Student: The target is HicA from Syntrophobacter fumaroxidans, possibly just one domain of it, and the binder is a nanobody.

Target: MDGCTMNEEEGLDPAQRRTLYEILENSFRAKSGWDKVEGLFRALGAGFADNGDSRIQVFLNDVVAVFHRPYTQKEIHKGALMSVKRFLIQAGVAKPGE

Starting nanobody: QVQLQESGGGVVGPGGSLRLACAFSGRTSGVVAMAWFRQTPGEERDFVAAISWTTGKTSYGDFVEGRFTITRDNAKNTVNLQMNFLKPEDTADYYCAAIALLDDGSLQLYWGQGTQVTVSS

Backbone model:
């Protein structure tokens, strides 16, 4: 977390804070990883639209993002985690950095 | 509810440019962002770009790669998408969307009718 500052940790439980730090450190690896990411987004106050297909629209702190939800309990692909990290930085949850 | 009208689609060669516009009106309370999506036949709509209606903060889909710019004009209730360096894979129906944040924290999207962009090789 040395290159990032957590700006909106209030309301996160310890597991959610760990998930956030691991995403920002590029070390997040968990079965059912998408469930943990969605839980993190909800705890941060995100709005969601889910049309019943594989995509969800997320709005957090004036930033819009769209993610593909995996069908099964699998680790999130590295590319998708980079998109999640970029979204959190854009939404001001963390400062830009490595 | 929210009425959306897109314009600016057309046919262009590879490397060309187009500027899409979307005007919205009607019940605009609760709209927090405007966005563009695109769709090819048989596929789900892909996110292209969004802009916050209050702050102007932007976000883009990964395939944009710096080639498109979303802008807003709050006085005219319009949003524009400047599309540069167009590629054949950018061929799609482009949809404007208004994104409203509801009191329960969910989002409601309102869609335009779409405008076709064709990049012929």
């Amino acid at each position: 977390m040395d290159g990032c500052t957590m700006n909106e940790e209030e309301g996160l439980d310890p597991a959610q804070r760990r998930t956030l730090y691991e995403i920002l450190e590029n070390s997040f690896r968990a079965k059912s990883g998408w469930d943990k990411v969605e839980g993190l987004f909800r705890a941060l106050g995100a709005g969601f639209a889910d049309n019943g297909d594989s995509r969800i629209q997320v709005f957090l702190n004036d930033v819009v993002a769209v993610f593909h939800r995996p069908y099964t309990q699998k680790e999130i692909h590295k590319g998708a985690l980079m998109s999640v990290k970029r979204f959190l930085i854009q939404a001001g949850v963390a400062k830009p950095g490595e | 509810q929210v009425q959306l009208q897109e314009s600016g689609g057309g046919v262009v060669g590879p490397g060309g440019s187009l500027r899409l516009a979307c005007a919205f009106s009607g019940r605009t309370s609760g709209v927090v962002a405007m966005a563009w999506f695109r769709q090819t036949p048989g596929e789900e709509r892909d996110f292209v770009a969004a802009i916050s209606w209050t702050t102007g903060k932007t976000s883009y889909g990964d395939f944009v790669e710096g080639r498109f710019t979303i802008t807003r004009d709050n006085a005219k209730n319009t949003v524009n998408l400047q599309m540069n360096f167009l590629k054949p894979e950018d061929t799609a129906d482009y949809y404007c969307a208004a994104i409203a944040l509801l009191d329960d924290g969910s989002l409601q999207l309102y869609w335009g009718q779409g405008t076709q962009v064709t990049v012929s090789s």

What does the site look like?

Tutor: It centers on target strands carrying F48, R55, Q57, F59, V64 and V66, bordered by the D62 loop and a helix with R86 and Q90. Every structure and binding outcome here is computed, with nothing measured. Numbering is sequential along each chain, not by an antibody scheme. Swaps are always in the binder, and the parent is the best design so far.

Student: What does S106N/L107F do in CDR3? S106 grazes target F48, while L107 rests on target G47, F48, A49 and F59 and forms a backbone hydrogen bond with F48.

Tutor: The variant is predicted to bind worse, with no reliable pose. Phenylalanine may be too bulky for leucine's place, though S106N could contribute.

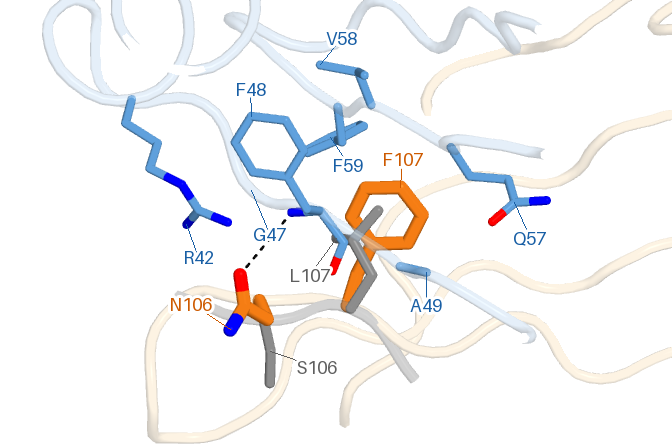
S106N/L107F near target G47, F48, A49 and F59, with old side chains gray, new ones orange and target residues blue. In every panel, a dashed line is a polar contact in that particular model; only those that persist from model to model count as bonds in the text.

Student: And S52N/L109M? S52 in CDR2 hydrogen-bonds to target D62, and L109 in CDR3 brushes target A49 and Q57.

Tutor: Predicted affinity is far lower, and the binder's placement becomes uncertain. Asparagine can donate hydrogen bonds too, but its extra length may spoil the fit to target D62. L109M clouds that reading.

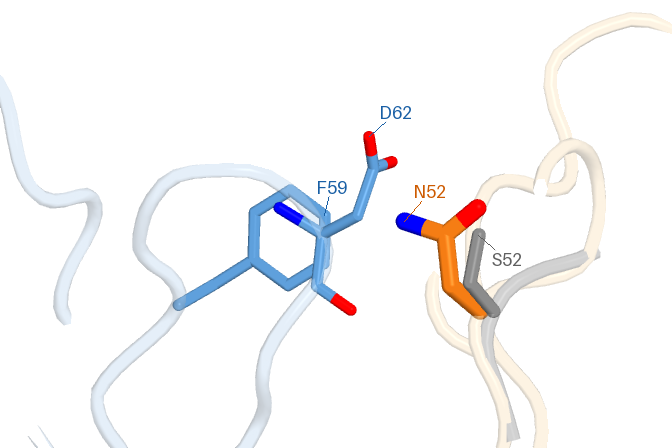
S52N overlaid on the parent's pose, beside target F59 and D62.

Student: How about K57R/I99L? K57 in CDR2 hydrogen-bonds to the backbone of target Q90, and I99 in CDR3 lies against target V64.

Tutor: The calculation disfavors it and gives no dependable pose. Both swaps keep their chemical class, so shape may matter at one or both positions.

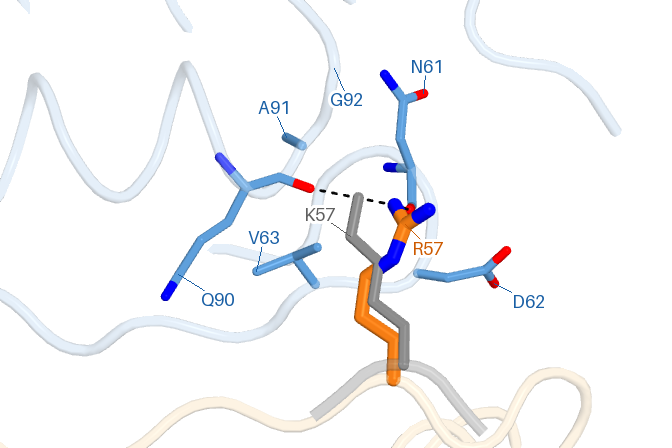
K57R near target D62, V63 and Q90.

Student: What of L101Q/L107F? L101 in CDR3 has no consistent contact, while L107 covers target G47 to A49 and F59.

Tutor: It is predicted to bind much worse, with no clear docking position. The recurrence of L107F casts suspicion on the ring, without isolating it.

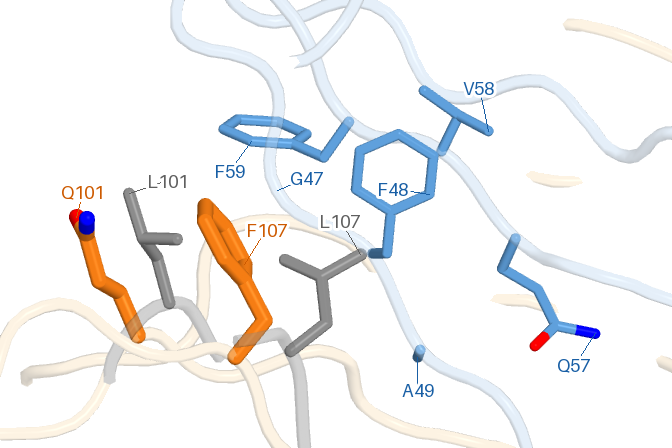
L101Q/L107F with target G47, F48, A49 and F59.

Student: Then S59A/G105V? S59 in CDR2 hydrogen-bonds to the backbone of target V64, and G105 in CDR3 skims target A46 to F48.

Tutor: This pair is predicted to impair binding severely, leaving the pose unresolved. Alanine lacks serine's hydrogen-bonding hydroxyl, and branched valine may restrict a loop shape that glycine allows.

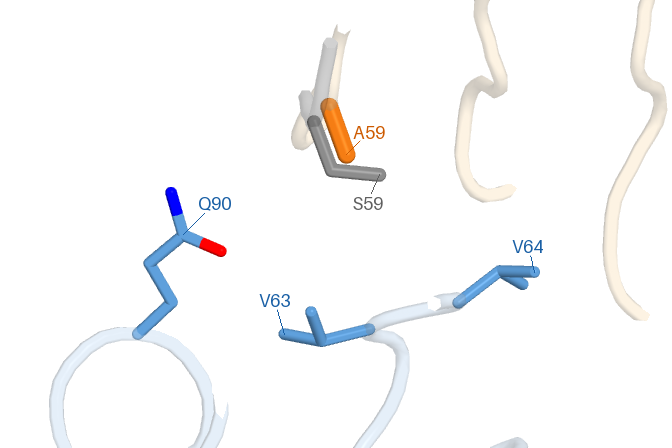
S59A beside target V63, V64 and Q90.

Student: What about T55K/S106M? T55 in CDR2 only grazes target D62, as S106 does target F48.

Tutor: Predicted affinity is essentially unchanged, so the starting design remains the parent. K55 lies against target D62 and makes a backbone hydrogen bond to it, while M106 still only grazes F48. Binder K57 and L107 gain contacts with target D62 and V58 respectively, but binder F47 loses target V64. These changes may cancel.

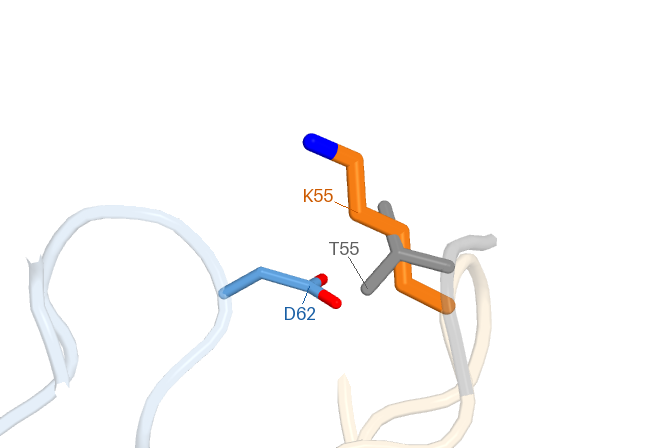
T55K beside target D62.

Student: And M34I/I99M? M34 in CDR1 has no regular contact, and I99 touches target V64.

Tutor: This variant is favored by the calculation and becomes the parent. I34 stays clear of the target, and M99 keeps V64. Binder K57 now leans on target D62, and binder S59 on target V64. Flexible methionine may settle better on this hydrophobic patch, or I34 may adjust the nanobody from within.

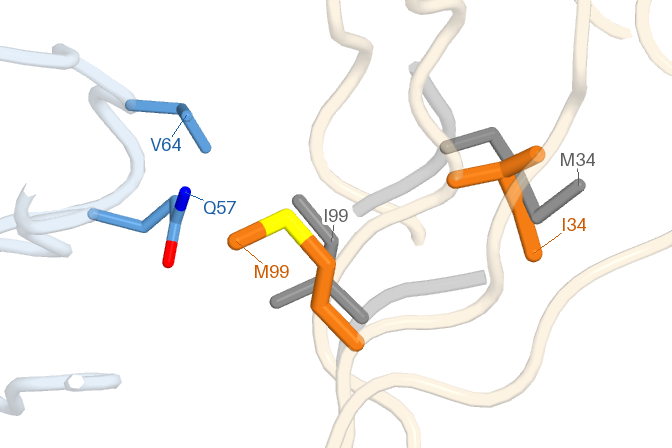
M34I/I99M with target Q57 and V64.

Student: How does K57N/S59I fare? K57 touches target D62 and V63 and bonds to the Q90 backbone. S59 touches target V64 and bonds to its backbone.

Tutor: It is strongly disfavored by the calculation, and no convincing pose emerges. Asparagine lacks lysine's reach and charge, and isoleucine has no hydroxyl, so both backbone partners may go unsatisfied.

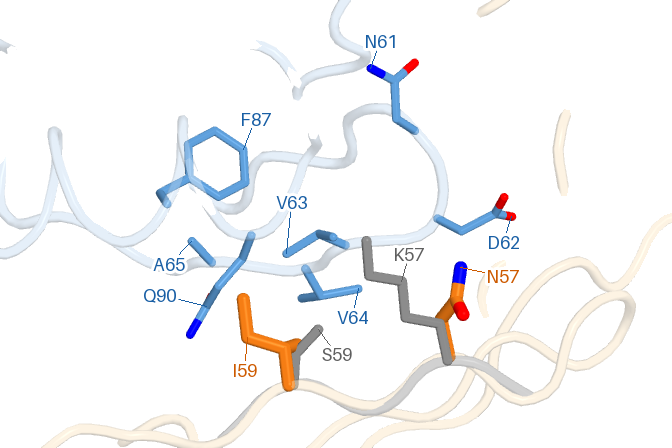
K57N/S59I overlaid on the parent's pose, near target D62, V63, V64 and Q90.

Student: What about S52R/L107P? S52 bonds to target D62, and L107 pairs its backbone with target F48.

Tutor: The variant is predicted to bind far worse, with no trustworthy pose. Proline has no backbone NH to donate, which could break the pairing. Arginine complements aspartate's charge but may not fit in serine's space.

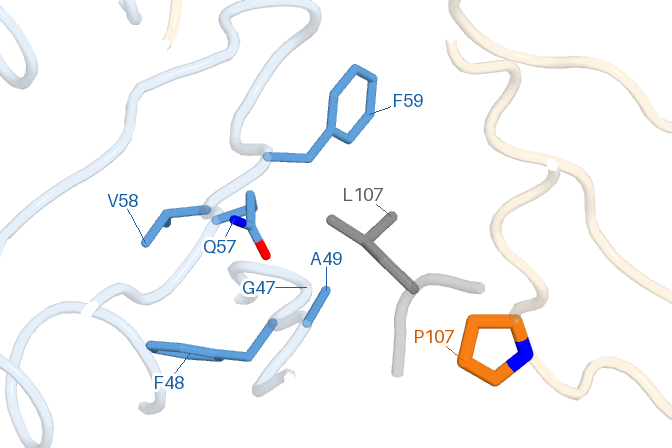
L107P overlaid on the parent's pose, against target G47, F48, A49 and F59.

Student: And S59E/L107F? These residues meet the backbones of target V64 and F48, respectively.

Tutor: Predicted affinity is much lower, and the docking is undefined. Glutamate would put a longer, charged group by a backbone and a nonpolar valine, while phenylalanine may again crowd its site.

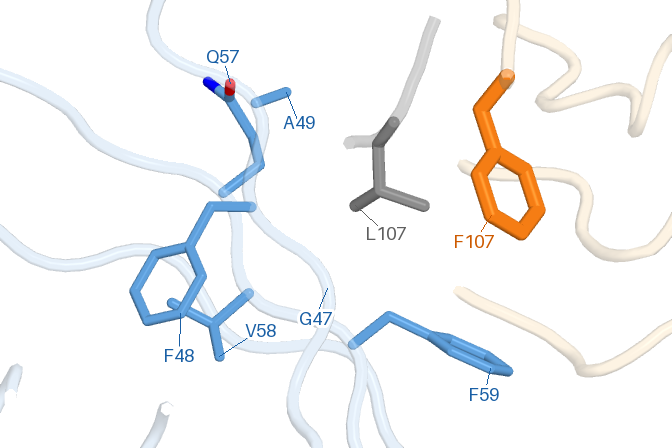
L107F overlaid on the parent's pose, against target G47, F48, A49 and F59.

Student: What does G105R/L109N do? G105 skims target A46 to F48, and L109 brushes target A49.

Tutor: It is predicted to improve binding, and both swaps carry forward. R105 hydrogen-bonds to the backbone of target G45, and its own backbone pairs with target F48. N109 hydrogen-bonds to target Q57, which binder L107 now touches too. Turning glancing contacts into hydrogen bonds probably helps, though the credit cannot be divided.

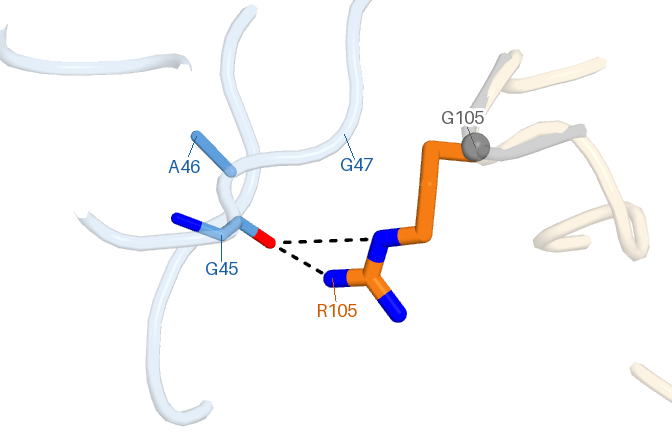
G105R beside target G45, A46 and G47.

Student: How about M99L/N109K? In this parent, M99 lies against target Q57 and V64, and N109 bonds to Q57.

Tutor: Predicted affinity is lower, so the parent stays. L99 keeps V64 but loses Q57. K109 hydrogen-bonds to target N51 instead, merely resting on Q57. Binder L107 also loses Q57, while binder R45 gains a backbone hydrogen bond to target R55. The loosening around Q57 may outweigh the new bonds.

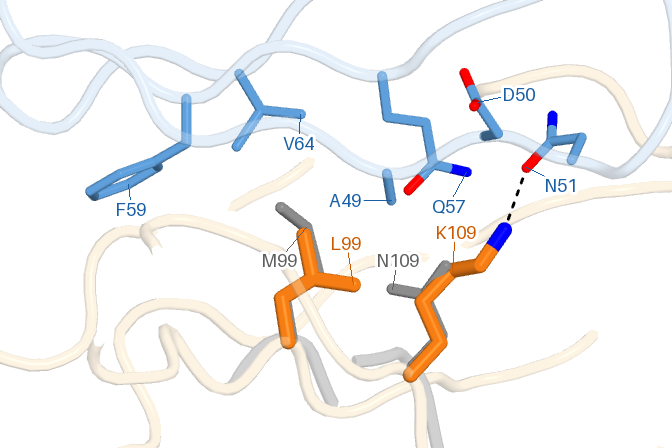
M99L/N109K with target N51, Q57, F59 and V64.

Student: And S59Y/L101Y? S59 bonds to the backbone of target V64, and L101 now grazes target G47.

Tutor: The calculation heavily disfavors the pair and cannot place the binder reliably. Tyrosine keeps a hydroxyl at 59 but holds it much farther out, probably beyond the bonding position. L101Y may add to the cost.

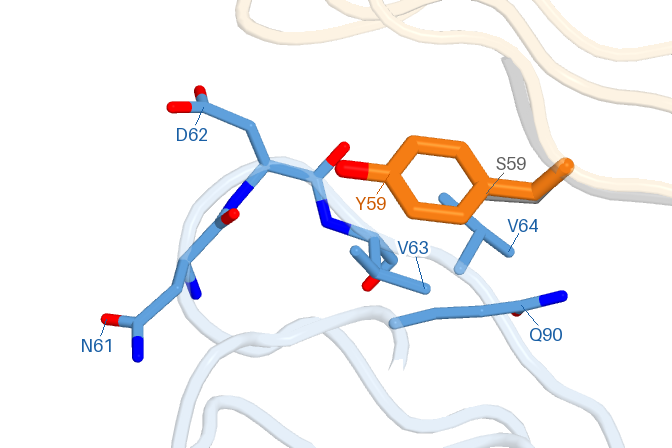
S59Y overlaid on the parent's pose, near target V63, V64 and Q90.

Student: What of W53L/L107I? W53 in CDR2 has no lasting contact. L107 touches target G47, F48, A49, Q57 and F59 and pairs with the F48 backbone.

Tutor: This variant is predicted to bind better and becomes the parent. L53 makes no lasting contact either. I107 keeps everything except Q57, and binder M99 gains target F59. Isoleucine's liking for extended backbones may suit the pairing, but the contacts do not clearly explain the gain, and W53L could act indirectly.

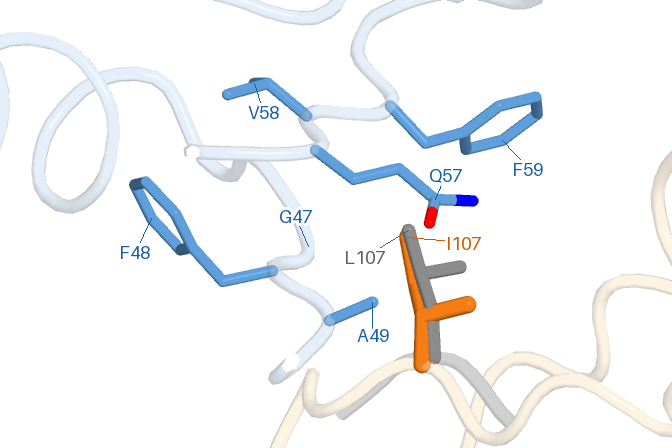
L107I against target G47, F48, A49 and F59.

Student: Then S59Y/S106H? S59 still bonds to target V64, and S106 grazes target F48.

Tutor: It is predicted to impair binding greatly, with no credible pose. Position 106 tolerated methionine earlier, whereas every variant replacing S59 has lost ground, so tyrosine is the likelier cause.

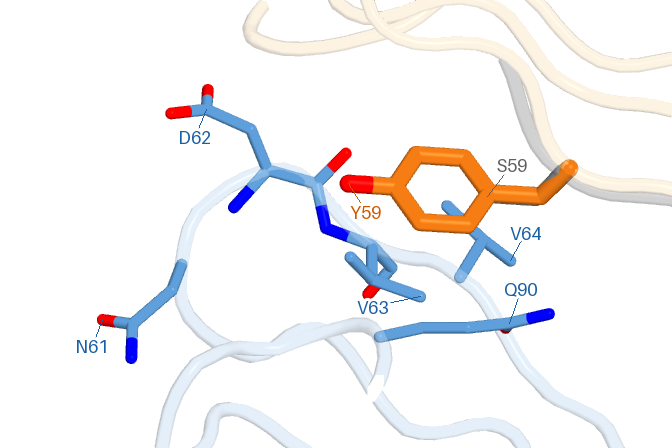
S59Y overlaid on the parent's pose, near target D62, V63 and V64.

Student: And S52K/I107L? S52 bonds to target D62, and I107 sits on target G47 to A49 and F59.

Tutor: Predicted affinity is far lower, and the pose is uncertain. Leucine served at 107 in earlier parents, which points toward S52K. As with asparagine and arginine, a larger side chain may not fit beside target D62.

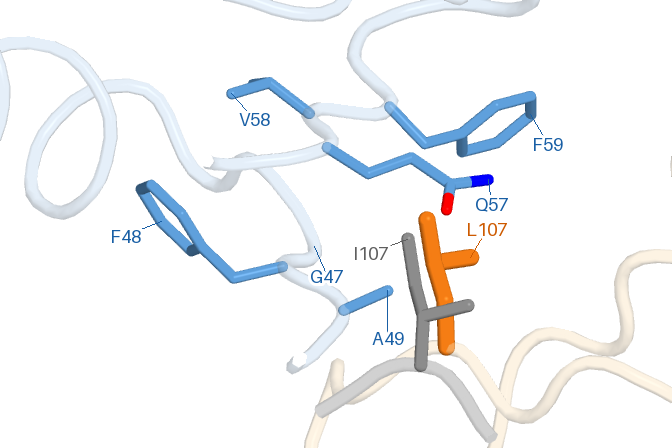
I107L against target G47, F48, A49 and F59.

Student: What about A50Y/I107D? A50 in CDR2 touches target V64, and I107 covers target G47 to A49 and F59.

Tutor: The variant is predicted to bind much worse, without a settled pose. Tyrosine may collide with V64, and aspartate would bury a charge on a nonpolar surface.

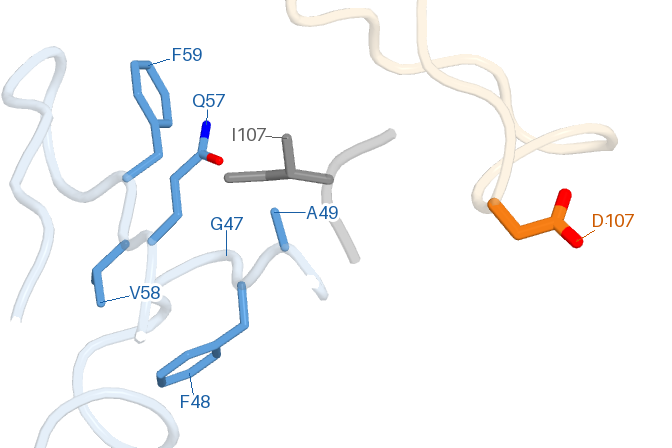
I107D overlaid on the parent's pose, against target G47, F48, A49 and F59.

Student: Which design comes out best overall?

Tutor: The one carrying M34I/W53L/I99M/G105R/L107I/L109N. It is predicted to bind far better than the start, with a confidently modelled interface.

Its sequence: QVQLQESGGGVVGPGGSLRLACAFSGRTSGVVAIAWFRQTPGEERDFVAAISLTTGKTSYGDFVEGRFTITRDNAKNTVNLQMNFLKPEDTADYYCAAMALLDDRSIQNYWGQGTQVTVSS

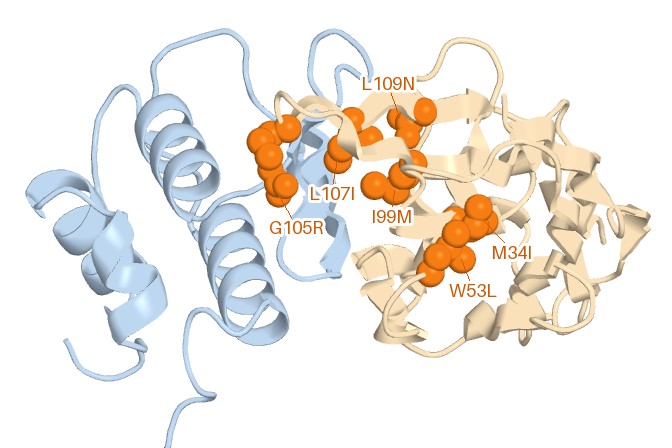
The whole final complex, with the target pale blue, the binder pale orange and side chains that differ from the start as orange spheres.

Student: So what does this target want from a binder?

Tutor: The predictions favor a nonpolar center ringed by hydrogen bonds. In CDR3, that means isoleucine or leucine at 107, its backbone paired with target F48, and methionine at 99 against target F59 and V64. Beside them, R105 bonds to the target's G45 and F48 backbones, and N109 to target N51 and Q57.

In CDR2, they favor small residues: A50 against target V64, S52 bonding to target D62, and S59 bonding to the target's V64 backbone, with the longer K57 resting on target D62. Binder V32 covers target F59, while framework F37 and F47 cover target V66. Framework E44 and D46 form salt bridges with target R55, and the binder's own D62 forms one with target R86.

The predictions argue against enlarging positions 50, 52 or 59, removing the hydroxyl at 59, or placing phenylalanine, proline or aspartate at 107. Since the swaps all come in pairs, each single-position preference remains an inference.